The target was the S1 motif domain of small ribosomal subunit protein bS1A from Synechocystis sp.

Target sequence (residues cited without a prefix): GDIVAGTVFSMESRGALIDIGAKTAAYIPIQEMSINRVDDPEEVLQPNETREFFILTDENEDGQLTLSIR

Starting antibody Fv (heavy chain H: and light chain L:, each numbered sequentially): VH: QVQLVQSGAEVKKPGSSVKVSCKASGKTFTPSTFSWVRQAPGQGLEYLGYIDMVNLLANYNEKFKGRVTITADKSTSTAYMELSSLRSEDTAVYYCARLSYDITTLIFTMVWGQGTMVTVSS VL: DVVMTQSPLSLPVTLGQPASISCRSSQSLLNKKGSNLLNWFQQRPGQSPRRLIYKASIRDSGVPDRFSGSGSGTDFTLKISRVEAEDVGVYYCMQDKGWPDTFGQGTKLEIK

Predicted complex (target, then binder):
């Protein structure tokens, strides 16, 4: 898919929230942060970092997209 | 608030399998991860694995290699943990925990199920 | 696997007094970005666990401010400034820096 620019908003052990300028933050699961195994999302992303992401899935009921770096 | 309801207690014979369910209720169509943790009677906590509800990919603690399978049904927001080749030391309370994004508070939220007692007795 | 060691294993405390629980990891939990990937959980009698603290020092939503976490690297502490009756239970540290996530053996807090 498509590419969107986003800023890392919040991070947890298994995923992160990304501000893409939409009404609802996007989500990236840890498995989508690298083709290699990642145990800690902060190995790849950090809060307030802006970068490009691939759009992995269509919006859910709440308008939330799922993103990937892979 | 999201609540997690687990399936009921089970009594199993050694060598059999058990499948425990964990259903999220309330507003549940958000990205989430379900984790499975167990606690033997009078003992501490042990992590089994997790599944991401968006991509349905699971990751397992290798100590349980070949015996644990974690799956999910996206349409019902239900995660499952199946443990095969049961042994007496598998007697434990099995908990699920859900880590999810709460669109109302804009933070990740963790909730736990009530636990499922699995007793393996010969 | 990262081994987590708690002390003490049993902690009788007088109501209203402070309590302190130590957790030591076999490997550093400090990541390259400066976060310590250490969590604290509370399990009240007959209940499921509840997360209190993540990233060593950040209180989870709804956790009273009498709970605080500190430490870095391999040595971590959970403190309760004034123990209340509802604080009775078992407290676990857990690391999530290296897979699989692993727990300490637990500290049973009791009112004496």
């Amino acid at each position: 898919g498509d590419i969107v620019a986003g800023t890392v908003f919040s991070m947890e052990s298994r995923g992160a929230l990304i501000d893409i300028g939409a009404k609802t933050a996007a989500y990236i699961p840890i498995q989508e942060m690298s083709i290699n195994r990642v145990d800690d999302p902060e190995e790849v992303l950090q809060p307030n970092e802006t970068r490009e992401f691939f759009i992995l899935t269509d919006e859910n009921e709440d308008g939330q997209l799922t993103l990937s770096i892979r | 608030q999201v609540q997690l309801v687990q399936s009921g207690a089970e009594v199993k014979k050694p060598g059999s399998s058990v499948k425990v369910s964990c259903k999220a209720s309330g507003k549940t169509f958000t990205p989430s991860t379900f984790s499975w943790v167990r606690q033997a009677p009078g003992q501490g906590l042990e992590y089994l694995g997790y599944i991401d509800m968006v991509n349905l990919l699971a990751n397992y603690n290798e100590k349980f290699k070949g015996r644990v399978t974690i799956t999910a049904d996206k349409s019902t927001s239900t995660a499952y943990m199946e443990l095969s080749s049961l042994r007496s030391e598998d007697t434990a309370v099995y908990y699920c925990a859900r880590l999810s994004y709460d669109i109302t508070t804009l933070i990740f939220t963790m909730v736990w199920g009530q636990g499922t007692m699995v007793t393996v007795s010969s | 696997d990262v081994v987590m060691t708690q002390s003490p294993l049993s902690l009788p405390v007088t109501l209203g007094q402070p309590a302190s629980i130590s957790c030591r990891s076999s490997q550093s939990l400090l990541n390259k970005k400066g976060s310590n990937l250490l969590n604290w959980f509370q399990q009240r009698p007959g209940q499921s666990p509840r997360r209190l603290i993540y990233k060593a020092s950040i209180r989870d939503s709804g956790v009273p401010d009498r709970f605080s976490g500190s430490g870095s690297g391999t040595d971590f502490t959970l403190k309760i400034s004034r123990v209340e009756a509802e604080d009775v239970g078992v407290y676990y540290c857990m690391q999530d820096k290296g897979w699989p996530d692993t727990f300490g053996q637990g500290t049973k807090l009791e009112i004496k």

All structures and changes in binding were computed from a model, not measured.

Step 1 made the change L:D101→K, and the predicted outcome was a greatly destabilized complex. The aspartate, in CDR-L3, had formed a salt bridge with target R14, whereas the lysine variant could not be placed reliably. Reversing the charge probably turned attraction to the arginine into repulsion, and the starting sequence remained the working design.

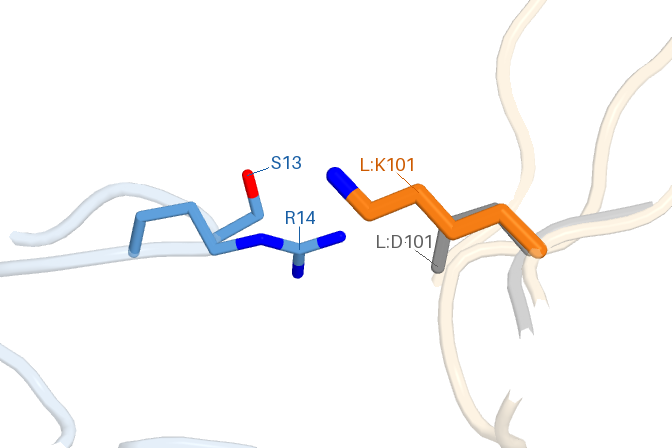
L:D101→K laid onto the earlier pose near S13 and R14, with the old side chain gray, the new one orange and target residues blue. Only one of the repeated predictions is pictured each time, with dashes for its possible hydrogen bonds; the text follows the consensus of the predictions, so the two can differ.

Step 2, H:T30→Y + H:L99→S, was a large regression in predicted binding. H:T30 in CDR-H1 had only grazed D62 and Q64, while H:L99 in CDR-H3 had rested against E12. The variant had no dependable modelled arrangement. Added bulk at the first site or lost packing at the second could have been responsible, and neither change was kept.

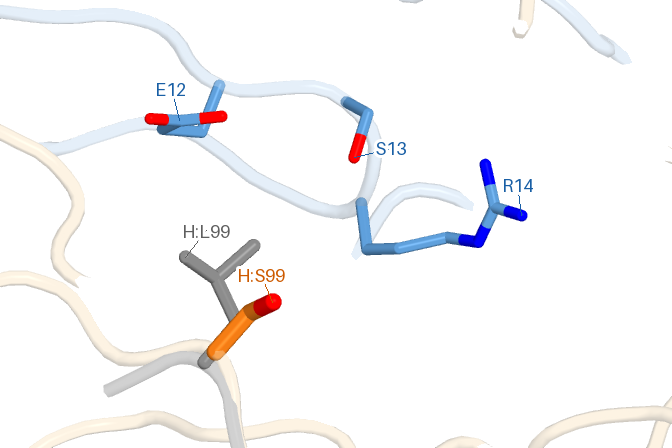
H:L99→S superimposed on the earlier pose, with target E12, S13 and R14.

In step 3, the binder with H:F108→Q was predicted to outbind the working design. The CDR-H3 phenylalanine had touched S10, M11, E12, A16, L17 and Y27; glutamine exchanged this broad contact for a hydrogen bond to E12. An amide plausibly suited that carboxylate better than a nonpolar ring did. The pose also shifted, so the benefit may have been distributed: H:N55 gained a hydrogen bond to E32, H:V54 reached P29 and H:Y101 reached E12, while other contacts, including L:N31 with D40, lapsed. The change was carried forward.

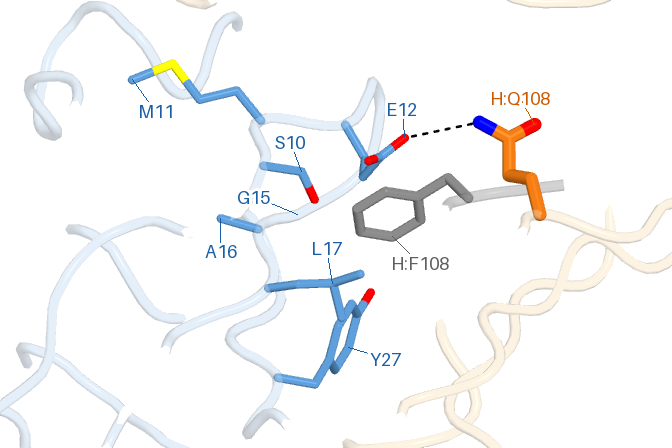
H:F108→Q among target S10, M11, E12, L17 and Y27.

When the binder underwent H:Y101→G in step 4, its complex was expected to form far less readily. This CDR-H3 tyrosine had lain against E12, L17 and Y27, and without it the binding geometry was uncertain. Glycine removed the entire side chain and probably loosened the loop as well. Tyrosine was retained.

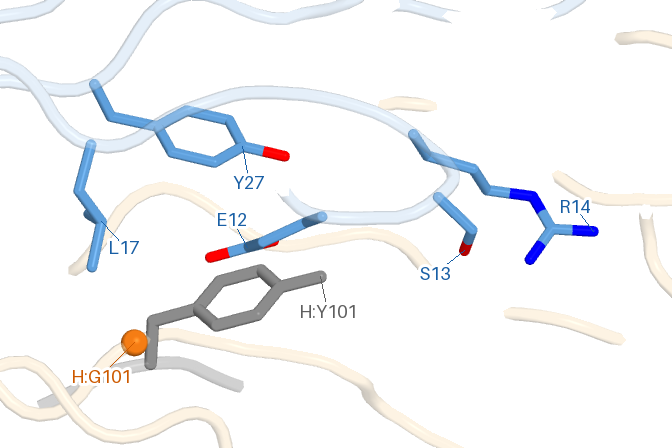
H:Y101→G beside target E12, R14, L17 and Y27.

Step 5 evaluated H:N55→Y, and this binder was predicted to bind much more weakly than the working design. The CDR-H2 asparagine had touched P29 and hydrogen-bonded to E32. No trustworthy placement emerged for the variant, so the loss of a compact polar partner for E32 was only a likely explanation. Asparagine stayed.

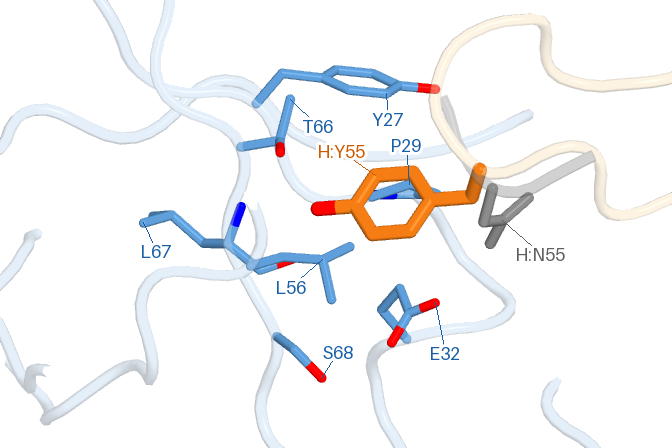
H:N55→Y overlaid on the earlier pose, near target Y27, P29, E32 and T66.

In step 6, L:K33→F produced tighter predicted binding than the working design. Lysine at this CDR-L1 position had contacted M11 and P47 and hydrogen-bonded to N48. Phenylalanine spread across the strand residues V8, F9, S10 and M11, together with Q46 and P47. Covering this largely nonpolar patch apparently outweighed the loss of the N48 bond, of the L:K97 salt bridges to D40 and E42, and of a backbone hydrogen bond between H:I103 and A25. The change joined the working design.

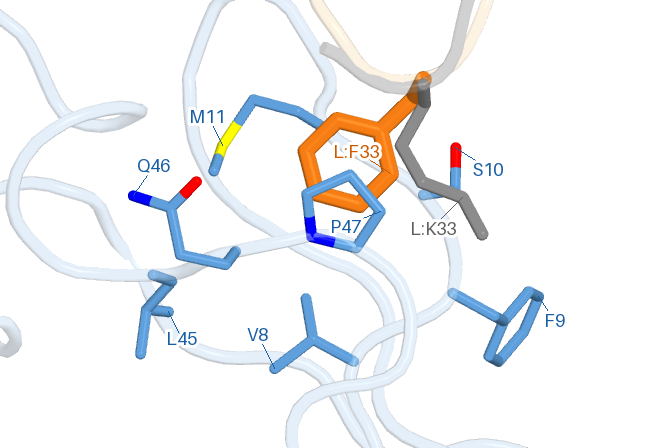
L:K33→F with target V8 through M11, Q46 and P47.

The computed outcome of step 7, H:L57→Q, was a complex of essentially unchanged stability. Both side chains leaned on Q31 from CDR-H2, which suggested that this contact cared little about their difference in polarity. The working design kept leucine.

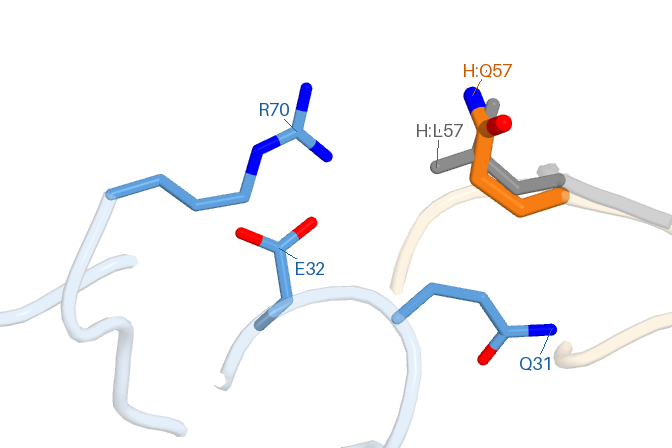
H:L57→Q near target Q31, E32 and R70.

Step 8, H:T33→F + H:N55→Y, marked a predicted regression from the working design. In CDR-H1, phenylalanine preserved the threonine's contact with R14 and added Y27. The tyrosine gave up the hydrogen bond to E32, bonded instead to the backbone of Y27 and L67, and pressed against Y27, P29, E32, L56 and T66. Nearby, H:T30 gained hydrogen bonds, but H:F29, H:D52 and H:V54 lost contacts. The larger rings may have disturbed their neighbours' fit, although their separate shares were unresolved. Both changes were dropped.

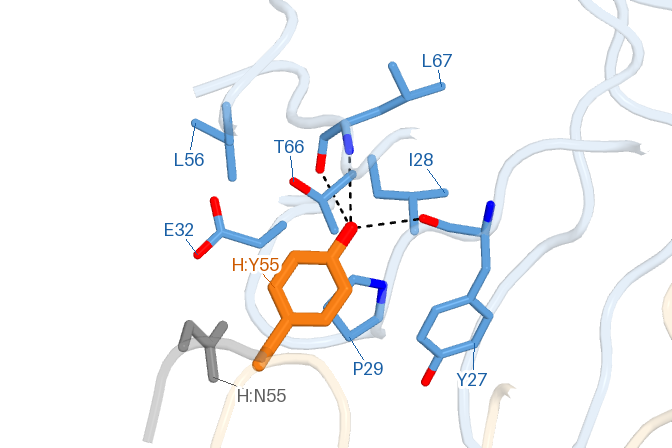
H:N55→Y amid target Y27, P29, E32, L56, T66 and L67.

In step 9, the binder with H:I103→L outbound the working design in the model. Isoleucine in CDR-H3 had been in contact only with Q64. Leucine kept that contact, settled against A25, A26 and Y27, and restored the backbone-to-backbone hydrogen bond with A25. Moving the side-chain branch one carbon outward probably let the loop lie closer to the target. The change was adopted, despite the loss of a salt bridge between H:K27 and D62.

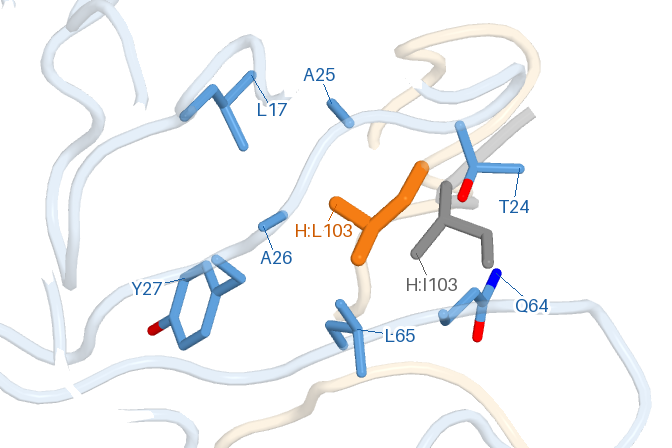
H:I103→L alongside target A25, A26, Y27 and Q64.

With H:T104→K in step 10, the complex was expected to form about as readily as before. The CDR-H3 threonine had touched T24, and lysine touched both T24 and D62. It formed no salt bridge with that aspartate, which may explain why the added charge brought no clear benefit. Threonine remained.

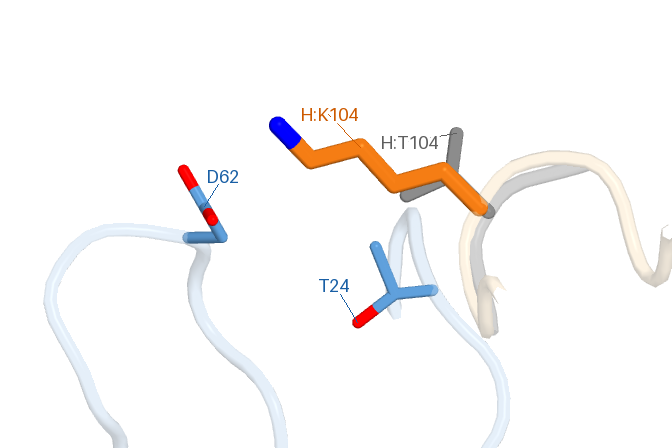
H:T104→K with target T24 and D62.

Step 11 evaluated H:L103→D, which gave far weaker predicted binding than the working design. Aspartate preserved the backbone bond to A25 and contacted T24 and Q64, but lost leucine's packing against A25, A26 and Y27. A new hydrogen bond from H:Y101 to E12 did not compensate. Taken with step 9, this implied that the site rewarded a well-shaped nonpolar side chain, and that the backbone bond alone was insufficient. Leucine was kept.

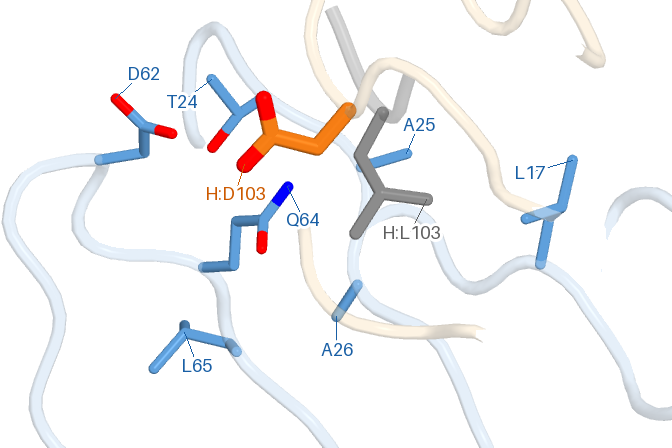
H:L103→D near target T24, A25, A26 and Q64.

In step 12, L:N31→D produced looser modelled binding than the working design. The CDR-L1 asparagine had hydrogen-bonded to the backbone of M11. Aspartate, similar in size but lacking the amide donor, lost that bond and brought a negative charge close to E42. Both effects probably contributed, even though L:K32 gained a hydrogen bond to Q46. The change was discarded.

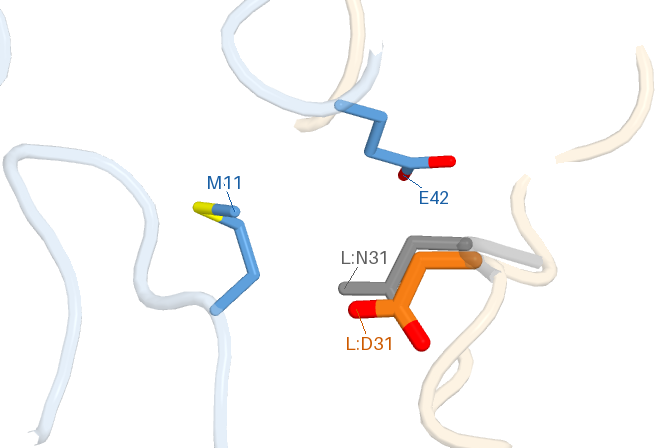
L:N31→D with target M11 and E42.

The predicted outcome of step 13, H:L106→W + L:K32→Y, was a less stable complex. Tryptophan in CDR-H3 kept leucine's contact with F9 and added L17. Tyrosine in CDR-L1, like lysine, touched E42 and P47 and bonded to E42 through its own backbone. H:L103 lost contact with A26, a possible sign of crowding, but the contacts did not clearly explain the result. Neither change was carried forward.

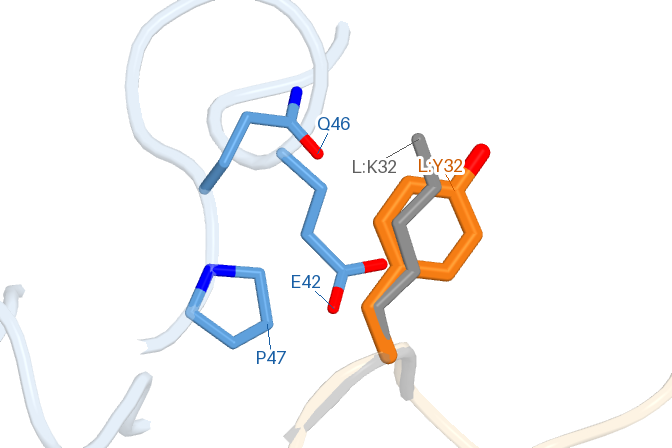
L:K32→Y beside target E42, Q46 and P47.

Step 14, L:S35→D + L:W99→Q, was a predicted improvement on the working design. The CDR-L1 serine had made no lasting target contact, and aspartate placed a like charge near E12, ordinarily a liability. In CDR-L3, tryptophan and glutamine each merely brushed R14, which switched its hydrogen bond from H:Y47 to H:S35. These contacts did not account for the gain, and neither change could be credited alone. Both entered the working design.

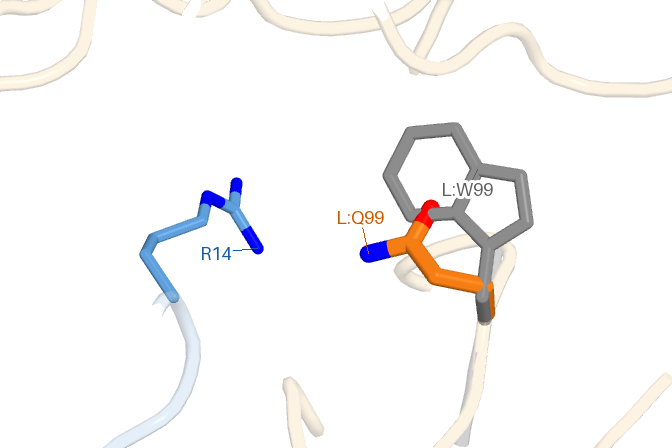
L:W99→Q next to target R14.

In step 15, the binder with H:T33→E was predicted to underperform the working design. Glutamate maintained the threonine's packing against R14 and added a salt bridge to it, while H:Y50 gained a hydrogen bond to Q31. However, Y27 lost both its hydrogen bond with H:D52 and its contact with H:V54. As in step 8, a larger residue here accompanied lost CDR-H2 contacts, which may have cost more than the salt bridge supplied. Threonine stayed.

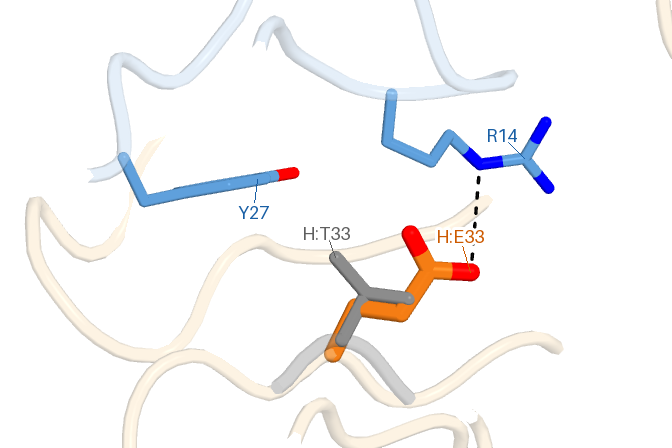
H:T33→E with target R14 and Y27.

The best design overall was the product of step 14. It carried H:I103→L + H:F108→Q + L:K33→F + L:S35→D + L:W99→Q, had a confidently modelled interface, and was predicted to bind far better than the start.

Final sequence: VH: QVQLVQSGAEVKKPGSSVKVSCKASGKTFTPSTFSWVRQAPGQGLEYLGYIDMVNLLANYNEKFKGRVTITADKSTSTAYMELSSLRSEDTAVYYCARLSYDLTTLIQTMVWGQGTMVTVSS VL: DVVMTQSPLSLPVTLGQPASISCRSSQSLLNKFGDNLLNWFQQRPGQSPRRLIYKASIRDSGVPDRFSGSGSGTDFTLKISRVEAEDVGVYYCMQDKGQPDTFGQGTKLEIK

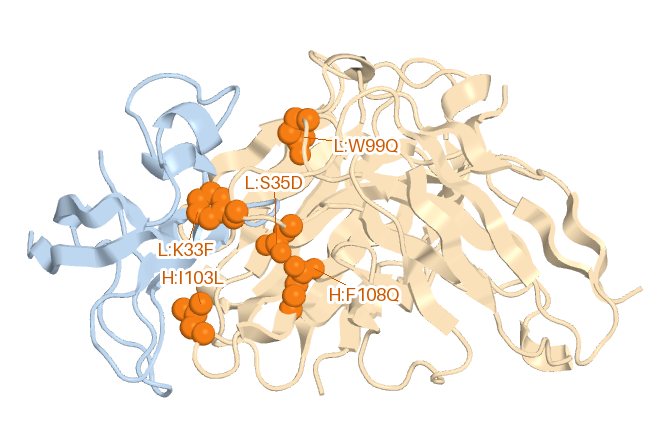
The whole final complex, with the target pale blue, the binder pale orange and the side chains that differ from the start as orange spheres.

Against this target, the predictions favored nonpolar side chains at two patches: an aromatic ring at L:33 over V8 through M11 and P47, and leucine at H:103 against A25 through Y27, backed by a main-chain hydrogen bond. They also favored keeping the ring of H:Y101 against E12 and Y27. Elsewhere, the preferred partners were polar: H:Q108 for E12, H:N55 for E32, L:N31 for the M11 backbone and the acidic L:D101 for R14. A small residue at H:33 appeared to suit R14 while sparing the CDR-H2 contacts around Y27 and P29. L:D35 and L:Q99 were favored as a pair, for unclear reasons, and H:57 and H:104 each tolerated the one alternative tried.

The predictions argued against a positive charge at L:101, a negative charge at H:103 or L:31, glycine at H:101, and larger residues at H:33 or H:55. Extra contacts, even a salt bridge, did not by themselves ensure better predicted binding; each had to be weighed against what the rest of the interface gave up.